The target is the thiamine biosynthesis protein ThiS from Ruminobacter.

Target sequence: MIVFVNDEKVETSASSLEELLSGLQGLPEYYSVAVNDEIVPRGTYASCVLKENDCITVFAFMQGG

Starting antibody Fv, with each chain numbered sequentially: VH: EVQLVQSGAEVKKPGSSVKVSCKASGGTSRSYVDSWVRQAPGQGLEWMGAINPKGGRTNYAQKFQGRVTITADESTSTAYMELSSLRSEDTAVYYCAREDEDAFAPDYWGQGTLVTVSS VL: NFMLTQPHSVSESPGKTVTISCTRSSGKSGLFLIQWYQQRPGSAPTTVIYEGITRYSGVPDRFSGSIDSSSNSASLTISGLKTEDEADYYCQSIDFTEELHVFGGGTKLTVL

Predicted complex (target, then binder):
């Protein structure tokens, strides 16, 4: 399926947010995630089911350069 | 679990500077952000700025830009906040607070350091 | 930059429910990540809610948070009020573009 991570198109076979995130490279050590502008609590990533064209935002505070 | 211990209270004259220390103990996190927050008597919390000690990246609230300097020494697990050109309205309790791996908000707070600016 | 607005004070009787609002200034859009802190007199703040709705470790389930990003609003709700809940409460958010923390003005909760 196709999803968008920080406005970049990503083709994935992942069914959950947790699966998707585990396959991404370049994530900061600590981050938060929103799906379609709704914050997903970090303990619920595995139960967050992805849908075609979901907009996923990965964001952090003061991490990296 | 992280404990943050701050330096003791200070009395300063207007126009001088103050440097408050914040020593961390415990915890094994490889990445964290330390914030400095102040609270004037009877007033609310006011964020001043933050540092990520790995790389020394800092950012400051616009109100304090040019007067505040936040530094860290990873070898002693100590962060510092220096505020220059002190005025009476800088009288406040100054807190260090740590944002660790479980939250994007300060979840460990120092005990606070009272800085009194009087002539 | 944006501001967060809270009521100056709220009061309610033991056993009742109180809601403390937090509103982001108009003209700001984007993600609205909200944290809530409790501060008792003479003490440092402690975390109650982070990421809008997640209770911090040890916080009773009678504390709950909500966010409505489309209306720039968030709420802390405390049900089954106890006298020990009497404290100042602050909301806090992050401007991820400018990398700033923003605190609300605080709300004094009185339990009568």
């Amino acid at each position: 399926m196709i999803v968008f991570v920080n406005d970049e198109k990503v083709e994935t076979s992942a069914s959950s947010l947790e699966e998707l995130l585990s396959g991404l490279q370049g994530l900061p050590e600590y981050y938060s995630v929103a799906v379609n502008d709704e914050i997903v609590p970090r303990g619920t990533y595995a139960s967050c089911v992805l849908k075609e064209n979901d907009c996923i935002t990965v964001f952090a505070f003061m991490q990296g350069g | 679990e992280v404990q943050l211990v701050q330096s003791g209270a200070e009395v300063k004259k207007p126009g001088s500077s103050v440097k408050v220390s914040c020593k961390a103990s415990g915890g094994t996190s490889r990445s964290y952000v330390d914030s400095w927050v102040r609270q004037a008597p009877g007033q609310g919390l006011e964020w001043m700025g933050a540092i990520n000690p790995k790389g020394g990246r800092t950012n400051y609230a616009q109100k304090f830009q040019g007067r505040v300097t936040i530094t860290a020494d990873e070898s002693t697990s100590t962060a510092y906040m220096e505020l220059s050109s002190l005025r009476s309205e800088d009288t406040a309790v100054y807190y260090c607070a740590r944002e660790d791996e479980d939250a994007f908000a300060p979840d460990y707070w120092g005990q606070g350091t009272l800085v009194t600016v009087s002539s | 930059n944006f501001m967060l607005t809270q009521p100056h004070s709220v009061s309610e009787s033991p056993g009742k429910t109180v809601t403390i609002s937090c509103t982001r200034s108009s003209g700001k859009s984007g993600l609205f990540l909200i944290q809530w802190y409790q501060q008792r007199p003479g003490s440092a703040p402690t975390t109650v809610i982070y990421e809008g709705i997640t209770r911090y470790s040890g916080v009773p389930d009678r504390f709950s948070g909500s966010i409505d990003s489309s209306s720039n609003s968030a709420s802390l709700t405390i049900s089954g009020l106890k006298t020990e809940d009497e404290a100042d409460y602050y909301c806090q958010s992050i401007d991820f573009t400018e990398e700033l923390h923003v605190f609300g003005g605080g709300t004094k909760l009185t339990v009568l």

All structures and binding outcomes here are computed, not measured.

## Round 1: Heavy 51 and light 101

Heavy Ile51 grazes target Met62, and light His101 rests against target Phe61. Which way, if any, does binding move with heavy Ile51 to Leu and light His101 to Asp?

Result: Downward, by prediction, so the starting design stays as the reference, the best design so far. The variant has no reliable pose. A negative charge beside a phenyl ring may be unfavorable, but either mutation could be responsible.

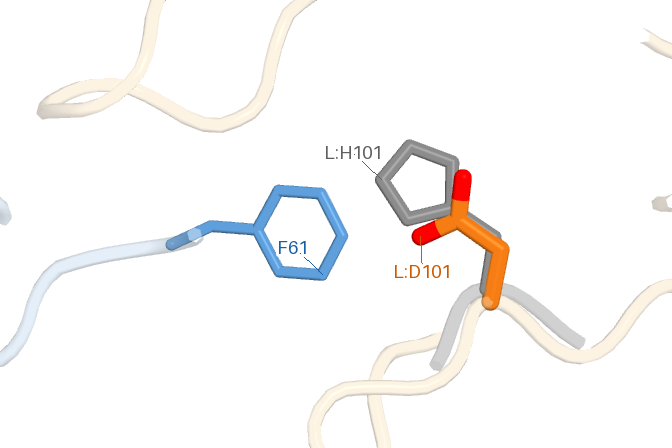
Light His101 to Asp near target Phe61, overlaid on the earlier pose, with the old side chain gray, the new one orange and the target blue. Each close-up shows one of several predicted models, with close polar atoms joined by dashes; the discussion ignores those that don't recur across predictions.

## Round 2: Heavy 102 and 104

In CDR-H3, heavy Asp102 just reaches target Arg42, while heavy Phe104 lies against target Tyr30, Tyr31 and Ser32. Is a variant with heavy Asp102 to Tyr and Phe104 to Leu better than the reference, worse or the same?

Result: Better in predicted binding, and it becomes the reference. Heavy Tyr102 makes a backbone hydrogen bond with target Arg42, and heavy Leu104 contacts target Tyr31, Ser32, Phe59, Ala60 and Phe61. Leucine may fit this largely nonpolar patch better than a rigid ring, though neither mutation is tested alone.

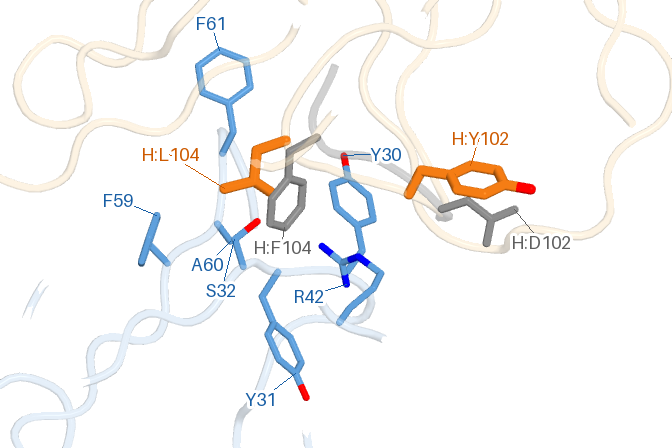
Heavy Phe104 to Leu and Asp102 to Tyr, with target Tyr30 through Ser32, Arg42 and Phe59 through Phe61.

## Round 3: Heavy 52 and 99

Heavy Asn52 hydrogen bonds to the backbone of target Met62, and heavy Glu99 brushes target Phe61. Are heavy Asn52 to Leu and Glu99 to Val likely to hurt the interaction?

Result: No, predicted binding stays about the same, and the reference is kept. Heavy Leu52 lies against target Met62 and Gln63, while heavy Val99 makes no lasting contact. The new packing, along with a salt bridge from heavy Arg30 to target Glu29, may offset the lost hydrogen bonding.

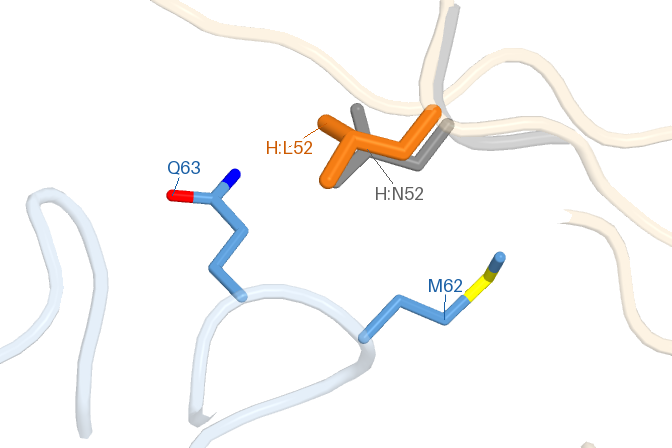
Heavy Asn52 to Leu beside target Met62 and Gln63.

## Round 4: Heavy 59 and light 96

Heavy Asn59 contacts target Met62, and light Phe96 in CDR-L3 meets target Phe59. Does a variant with heavy Asn59 to Tyr and light Phe96 to Leu at least match the reference?

Result: No, its predicted binding falls short. Both positions keep their partners, but the pose shifts and heavy Val33 loses target Phe61. Extra bulk near target Met62 or the loss of an aromatic pairing could be the cause.

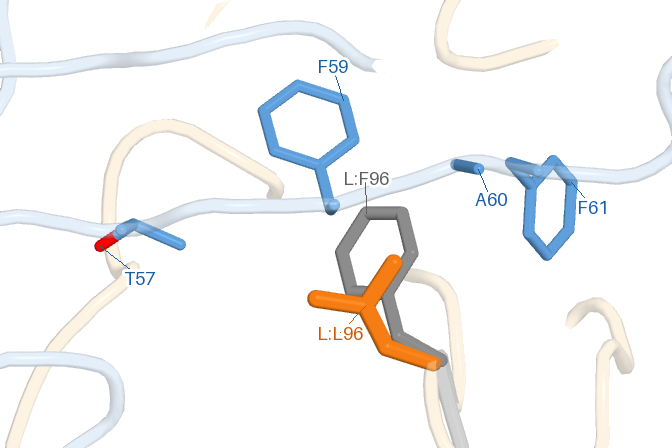
Light Phe96 to Leu near target Thr57 and Phe59 through Phe61, with the old binder overlaid on the new pose.

## Round 5: Light 31

Light Leu31 in CDR-L1 sits against target Ala34, Ile39 and Phe59. Does light Leu31 to Ile enhance binding?

Result: Yes, it enhances predicted binding and joins the reference. Light Ile31 keeps those partners and also reaches target Asp37 and Thr57. Isoleucine is the same size as leucine but branches closer to the backbone, so the gain probably comes from a closer fit to the target's strands.

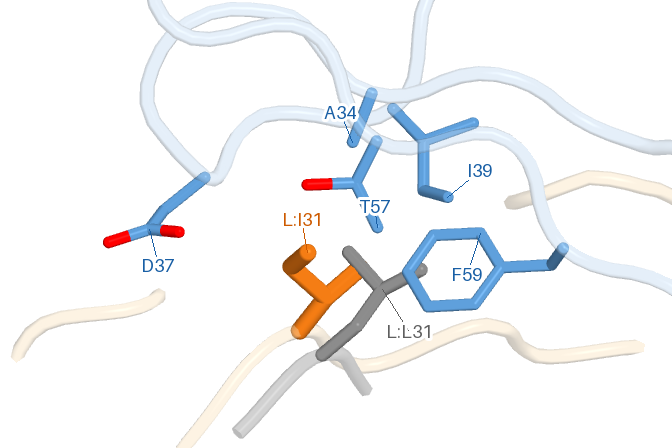
Light Leu31 to Ile among target Ala34, Asp37, Ile39, Thr57 and Phe59.

## Round 6: Heavy 52 and light 33

Heavy Asn52 hydrogen bonds to the target backbone at Met62, and light Leu33 leans on target Ile39. What do heavy Asn52 to Gln and light Leu33 to Arg do to binding?

Result: They severely impair predicted binding, and no dependable pose emerges. Arginine brings charge to a hydrophobic contact, and glutamine may be too long for the original hydrogen bond. Either could contribute.

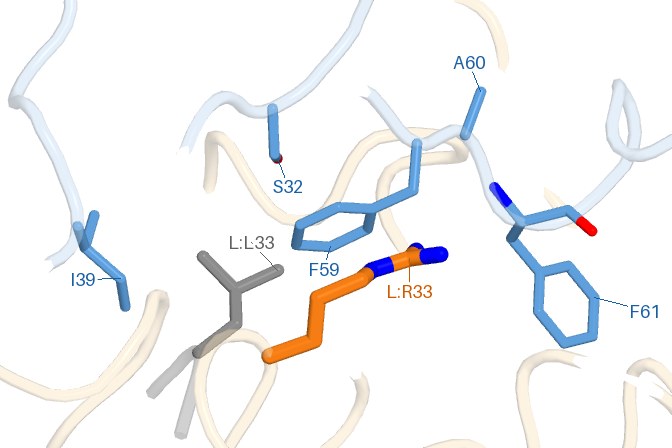
Light Leu33 to Arg, with target Ser32, Ile39 and Phe59 through Phe61.

## Round 7: Heavy 29 and 51

Heavy Ser29 in CDR-H1 has no persistent target contact, and heavy Ile51 only skims target Met62. In what direction, if any, do heavy Ser29 to Tyr and Ile51 to Leu move binding?

Result: Sharply downward in the prediction. Neither position changes its own contacts, yet heavy Leu104 loses target Ser32 and light Ile31 loses target Ile39. This suggests an indirect effect, perhaps through loop shape.

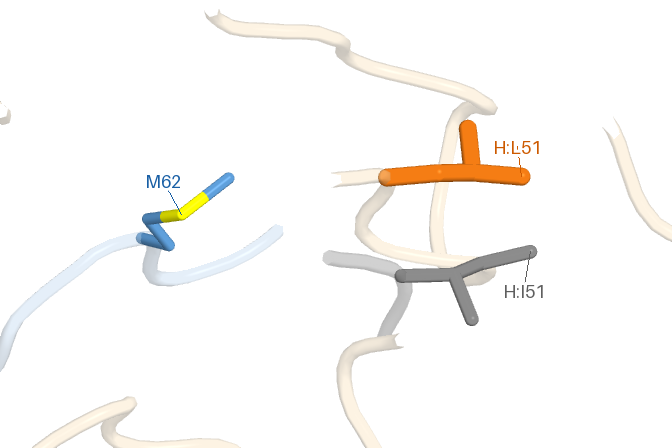
Heavy Ile51 to Leu near target Met62.

## Round 8: Heavy 57 and light 51

Heavy Arg57 lies along target Met62. Light Glu51 in CDR-L2 forms a salt bridge with target Arg42 and hydrogen bonds to that residue's backbone and to target Ser32. Is binding better, worse or the same with heavy Arg57 to Trp and light Glu51 to Trp?

Result: Worse, as modelled. Heavy Trp57 meets target Gly64, and light Trp51 rests on target Ile39. That packing probably cannot repay the loss of the glutamate's polar network, although both mutations may matter.

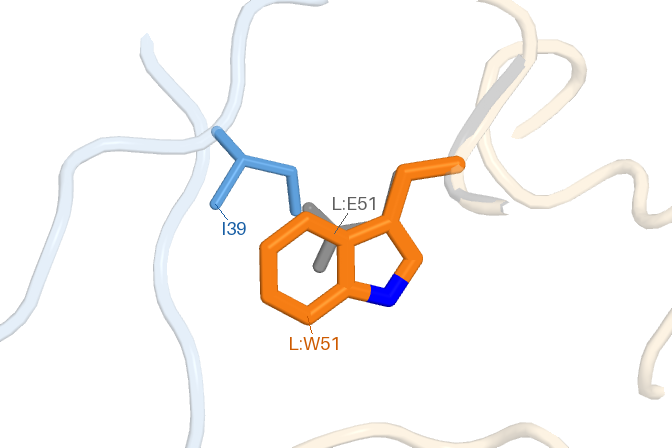
Light Glu51 to Trp beside target Ile39, with the old binder overlaid on the new pose.

## Round 9: Heavy 99 and light 51

Heavy Glu99 makes glancing contact with target Phe61, while light Glu51 engages target Ser32 and Arg42. With the reference as the bar, does heavy Glu99 to Val plus light Glu51 to Gly clear it?

Result: No, predicted binding falls far short. Heavy Val99 has no stable partner, and light Gly51 hardly reaches target Ile39. The same valine is tolerated in round 3, so the missing light chain glutamate is the likelier cause, though it is not isolated here.

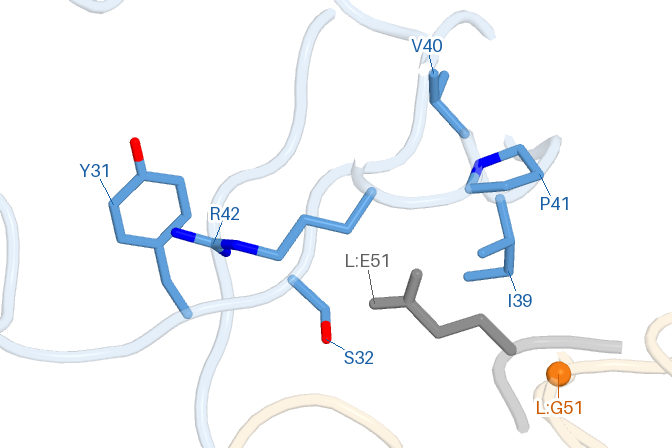
Light Glu51 to Gly, with target Tyr31, Ser32 and Ile39 through Arg42.

## Round 10: Heavy 59

Heavy Asn59 in CDR-H2 borders target Met62. Does heavy Asn59 to Leu enhance binding?

Result: No, it reduces predicted binding. Heavy Leu59 touches target Phe61 as well as Met62, while heavy Leu104 gains target Phe61 and loses target Tyr31. Taken with the tyrosine in round 4, this suggests that a compact polar residue suits the position, even beside hydrophobic neighbors.

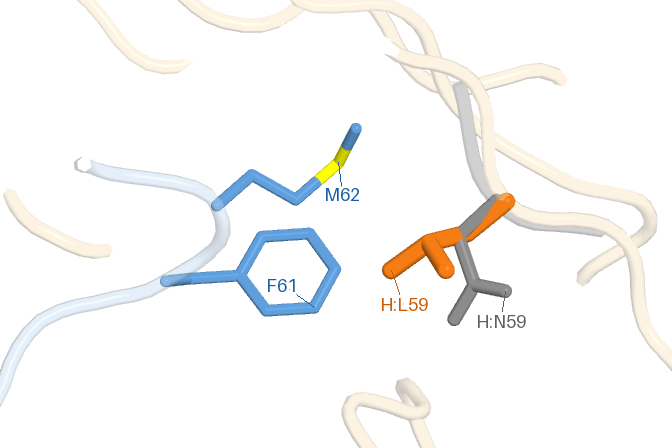
Heavy Asn59 to Leu beside target Phe61 and Met62.

## Round 11: Light 33 and 101

Light Leu33 contacts target Ile39, and light His101 contacts target Phe61. What effect do light Leu33 to Phe and His101 to Gln have on binding?

Result: They leave predicted binding essentially unchanged, and the reference stands. Light Phe33 switches to target Phe59, while light Gln101 stays on target Phe61. The pair may be tolerated because one position remains large and hydrophobic and the other remains polar.

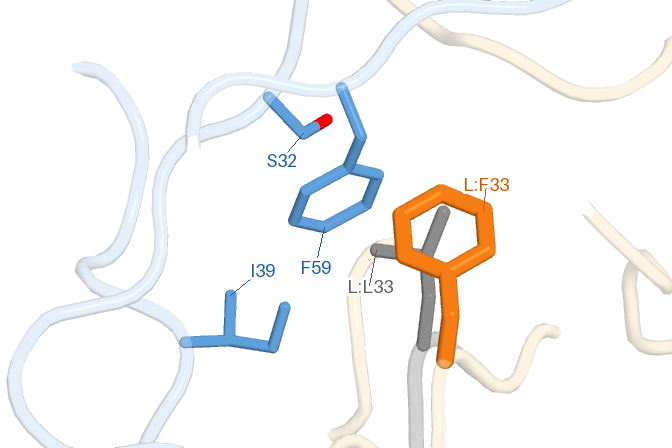
Light Leu33 to Phe near target Ser32, Ile39 and Phe59.

## Round 12: Heavy 33 and 52

Heavy Val33 nestles against target Phe61 and Met62, and heavy Asn52 hydrogen bonds to that methionine's backbone. Are heavy Val33 to Leu and Asn52 to Ile likely to hurt the interaction?

Result: Yes, they are predicted to hurt it. Heavy Leu33 keeps the same partners, while heavy Ile52 touches target Met62 without the hydrogen bond. Heavy Arg57 bonds to that backbone instead, but heavy Tyr102 loses target Arg42. The added bulk may displace CDR-H3.

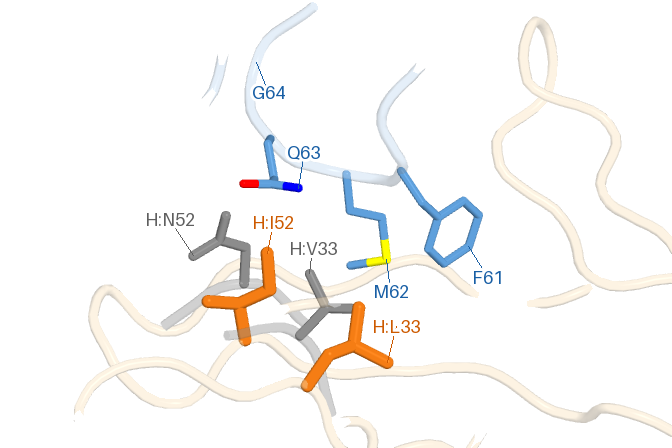
Heavy Val33 to Leu and Asn52 to Ile, with target Phe61 through Gly64.

## Round 13: Heavy 100 and light 53

Heavy Asp100 grazes target Tyr30, and light Ile53 rests on target Pro41. Which way, if any, do heavy Asp100 to Val and light Ile53 to Val move binding?

Result: Neither way. Predicted binding stays roughly level, and the reference is retained. Each valine keeps its predecessor's contact, which may explain the tolerance despite some lost packing elsewhere.

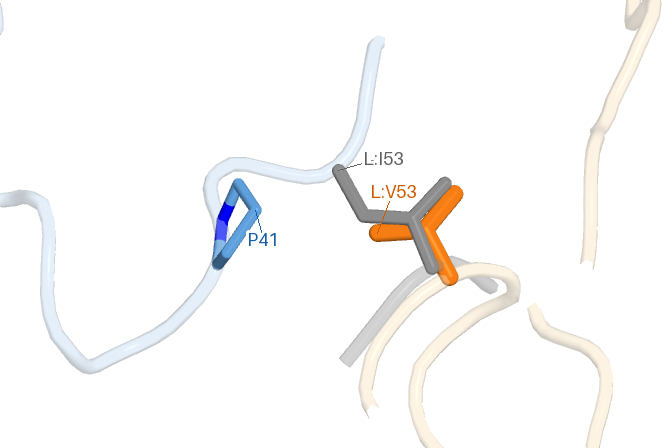
Light Ile53 to Val beside target Pro41.

## Round 14: Heavy 29

Heavy Ser29 has no regular partner on the target. Is the heavy Ser29 to Val variant better than the reference, worse or the same?

Result: Far worse in predicted binding. The valine has no partner either, so direct contacts do not explain the drop. Elsewhere, heavy Leu104 loses target Ser32, and light Glu51 loses its packing and backbone hydrogen bond with target Arg42. Read alongside round 7, this hints that serine supports a CDR-H1 shape that larger residues disturb.

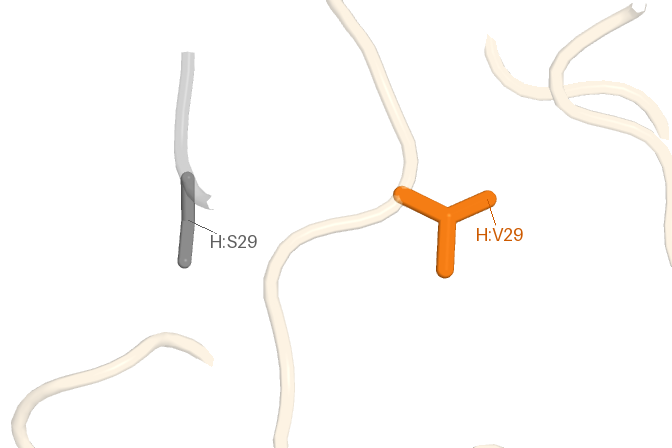
Heavy Ser29 to Val, with the old binder overlaid on the new pose and no target residue close enough to show.

## Round 15: Light 31 and 96

Light Ile31 spans target Ala34, Asp37, Ile39, Thr57 and Phe59, while light Phe96 covers target Phe59 and Ala60. Would light Ile31 to Tyr and Phe96 to Ser harm the interaction?

Result: Yes, computed binding weakens. Light Tyr31 keeps all its predecessor's partners except target Thr57, and light Ser96 only brushes target Ala60. Removing a ring from beside target Phe59 plausibly costs hydrophobic burial, though the new tyrosine may also fit less well.

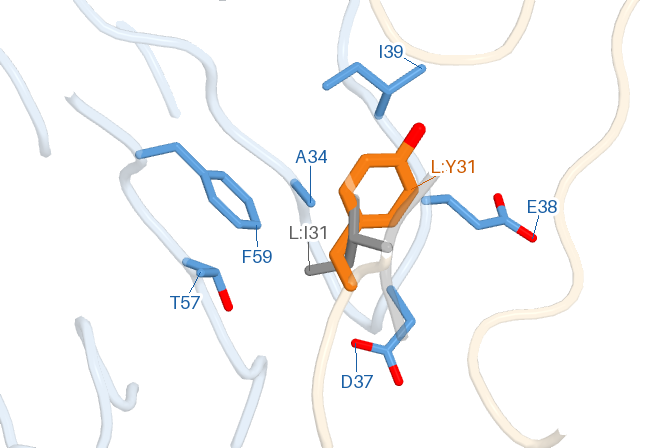
Light Ile31 to Tyr among target Ala34, Asp37 through Ile39, Thr57 and Phe59.

## Round 16: Light 33

Light Leu33 in CDR-L1 presses against target Ile39. Is the light Leu33 to Ala variant at least as good as the reference?

Result: No, it is predicted to fall far short. Light Ala33 still touches target Ile39, but heavy Leu104 loses target Tyr31 and Ala60. Since phenylalanine is tolerated in round 11, this position probably needs nonpolar volume that alanine cannot supply.

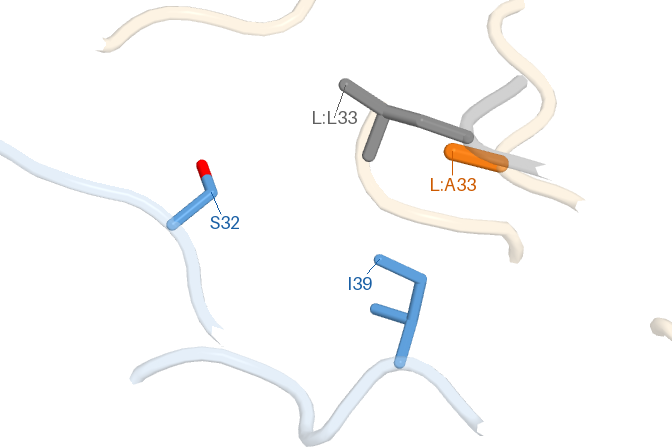
Light Leu33 to Ala near target Ser32 and Ile39.

## Round 17: Heavy 103 and light 52

Heavy Ala103 in CDR-H3 just reaches target Arg42, and light Gly52 in CDR-L2 has no lasting target contact. Do heavy Ala103 to Leu and light Gly52 to Asn enhance binding?

Result: Yes, predicted binding improves, and both enter the reference. Heavy Leu103 only skims target Tyr30 and Arg42, and light Asn52 grazes target Ile39. However, heavy Glu99 gains a backbone hydrogen bond with target Tyr30 and packing against target Phe61, while light Tyr50 meets target Arg42. One or both mutations may help by settling their neighbors.

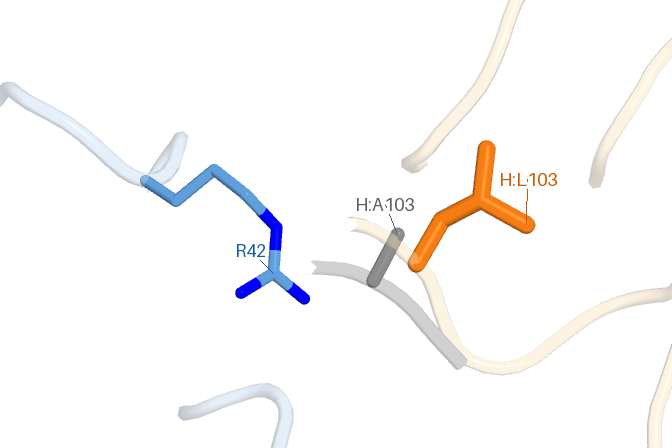
Heavy Ala103 to Leu beside target Arg42.

## Round 18: Heavy 33 and light 53

Heavy Val33 contacts target Phe61 and Met62, while light Ile53 now only brushes target Pro41. What do heavy Val33 to Met and light Ile53 to Asp do to binding?

Result: They greatly impair predicted binding. Heavy Met33 keeps only target Phe61, light Asp53 has no stable partner, and the hydrogen bonds from heavy Asn52 and Glu99 disappear. As in round 12, a longer residue at heavy 33 may crowd the site, although the aspartate could contribute.

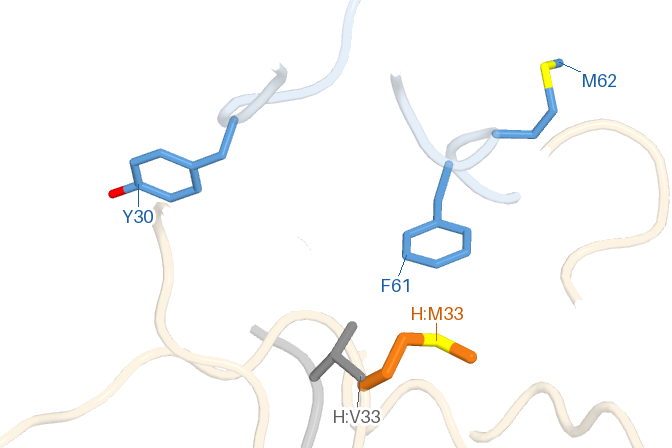
Heavy Val33 to Met near target Tyr30, Phe61 and Met62.

## What ThiS wants from a binder

The round 17 variant is the best of the series, with predicted binding far better than the start and a confidently modelled interface. It carries heavy Asp102 to Tyr, Ala103 to Leu and Phe104 to Leu, plus light Leu31 to Ile and Gly52 to Asn.

Final sequence: VH: EVQLVQSGAEVKKPGSSVKVSCKASGGTSRSYVDSWVRQAPGQGLEWMGAINPKGGRTNYAQKFQGRVTITADESTSTAYMELSSLRSEDTAVYYCAREDEYLLAPDYWGQGTLVTVSS VL: NFMLTQPHSVSESPGKTVTISCTRSSGKSGIFLIQWYQQRPGSAPTTVIYENITRYSGVPDRFSGSIDSSSNSASLTISGLKTEDEADYYCQSIDFTEELHVFGGGTKLTVL

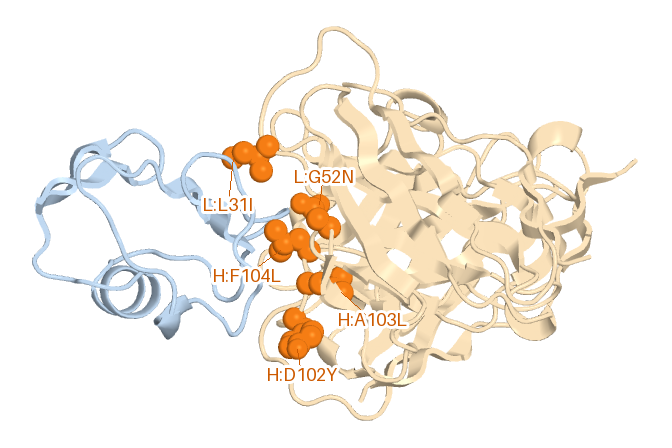
The final complex, with the target pale blue, the binder pale orange and side chains that differ from the start as orange spheres.

The predictions favor well-fitted hydrophobic side chains over target Ala34, Ile39 and Phe59: isoleucine at light 31, a large nonpolar residue at light 33 and probably phenylalanine at light 96. In CDR-H3, they favor heavy Tyr102 against target Arg42 together with heavy Leu104 against target Tyr30 through Ser32. Heavy Leu103 and light Asn52 help as a pair, apparently indirectly.

The favored polar anchor appears to be light Glu51, which pairs with target Arg42 and Ser32. Around target Phe61 and Met62, the predictions prefer compact residues such as heavy Val33 and Asn59. Heavy Asn52 supplies a hydrogen bond to the backbone there, though leucine is tolerated in one pairing.

The predictions argue against shrinking light 33 to alanine, making heavy 59 bulky and hydrophobic, or enlarging heavy Ser29, even though it has no consistent target contact. Paired mutations also caution against removing light Glu51, lengthening heavy Val33, or placing arginine at light 33 or aspartate at light 101 beside the target's hydrophobic surface.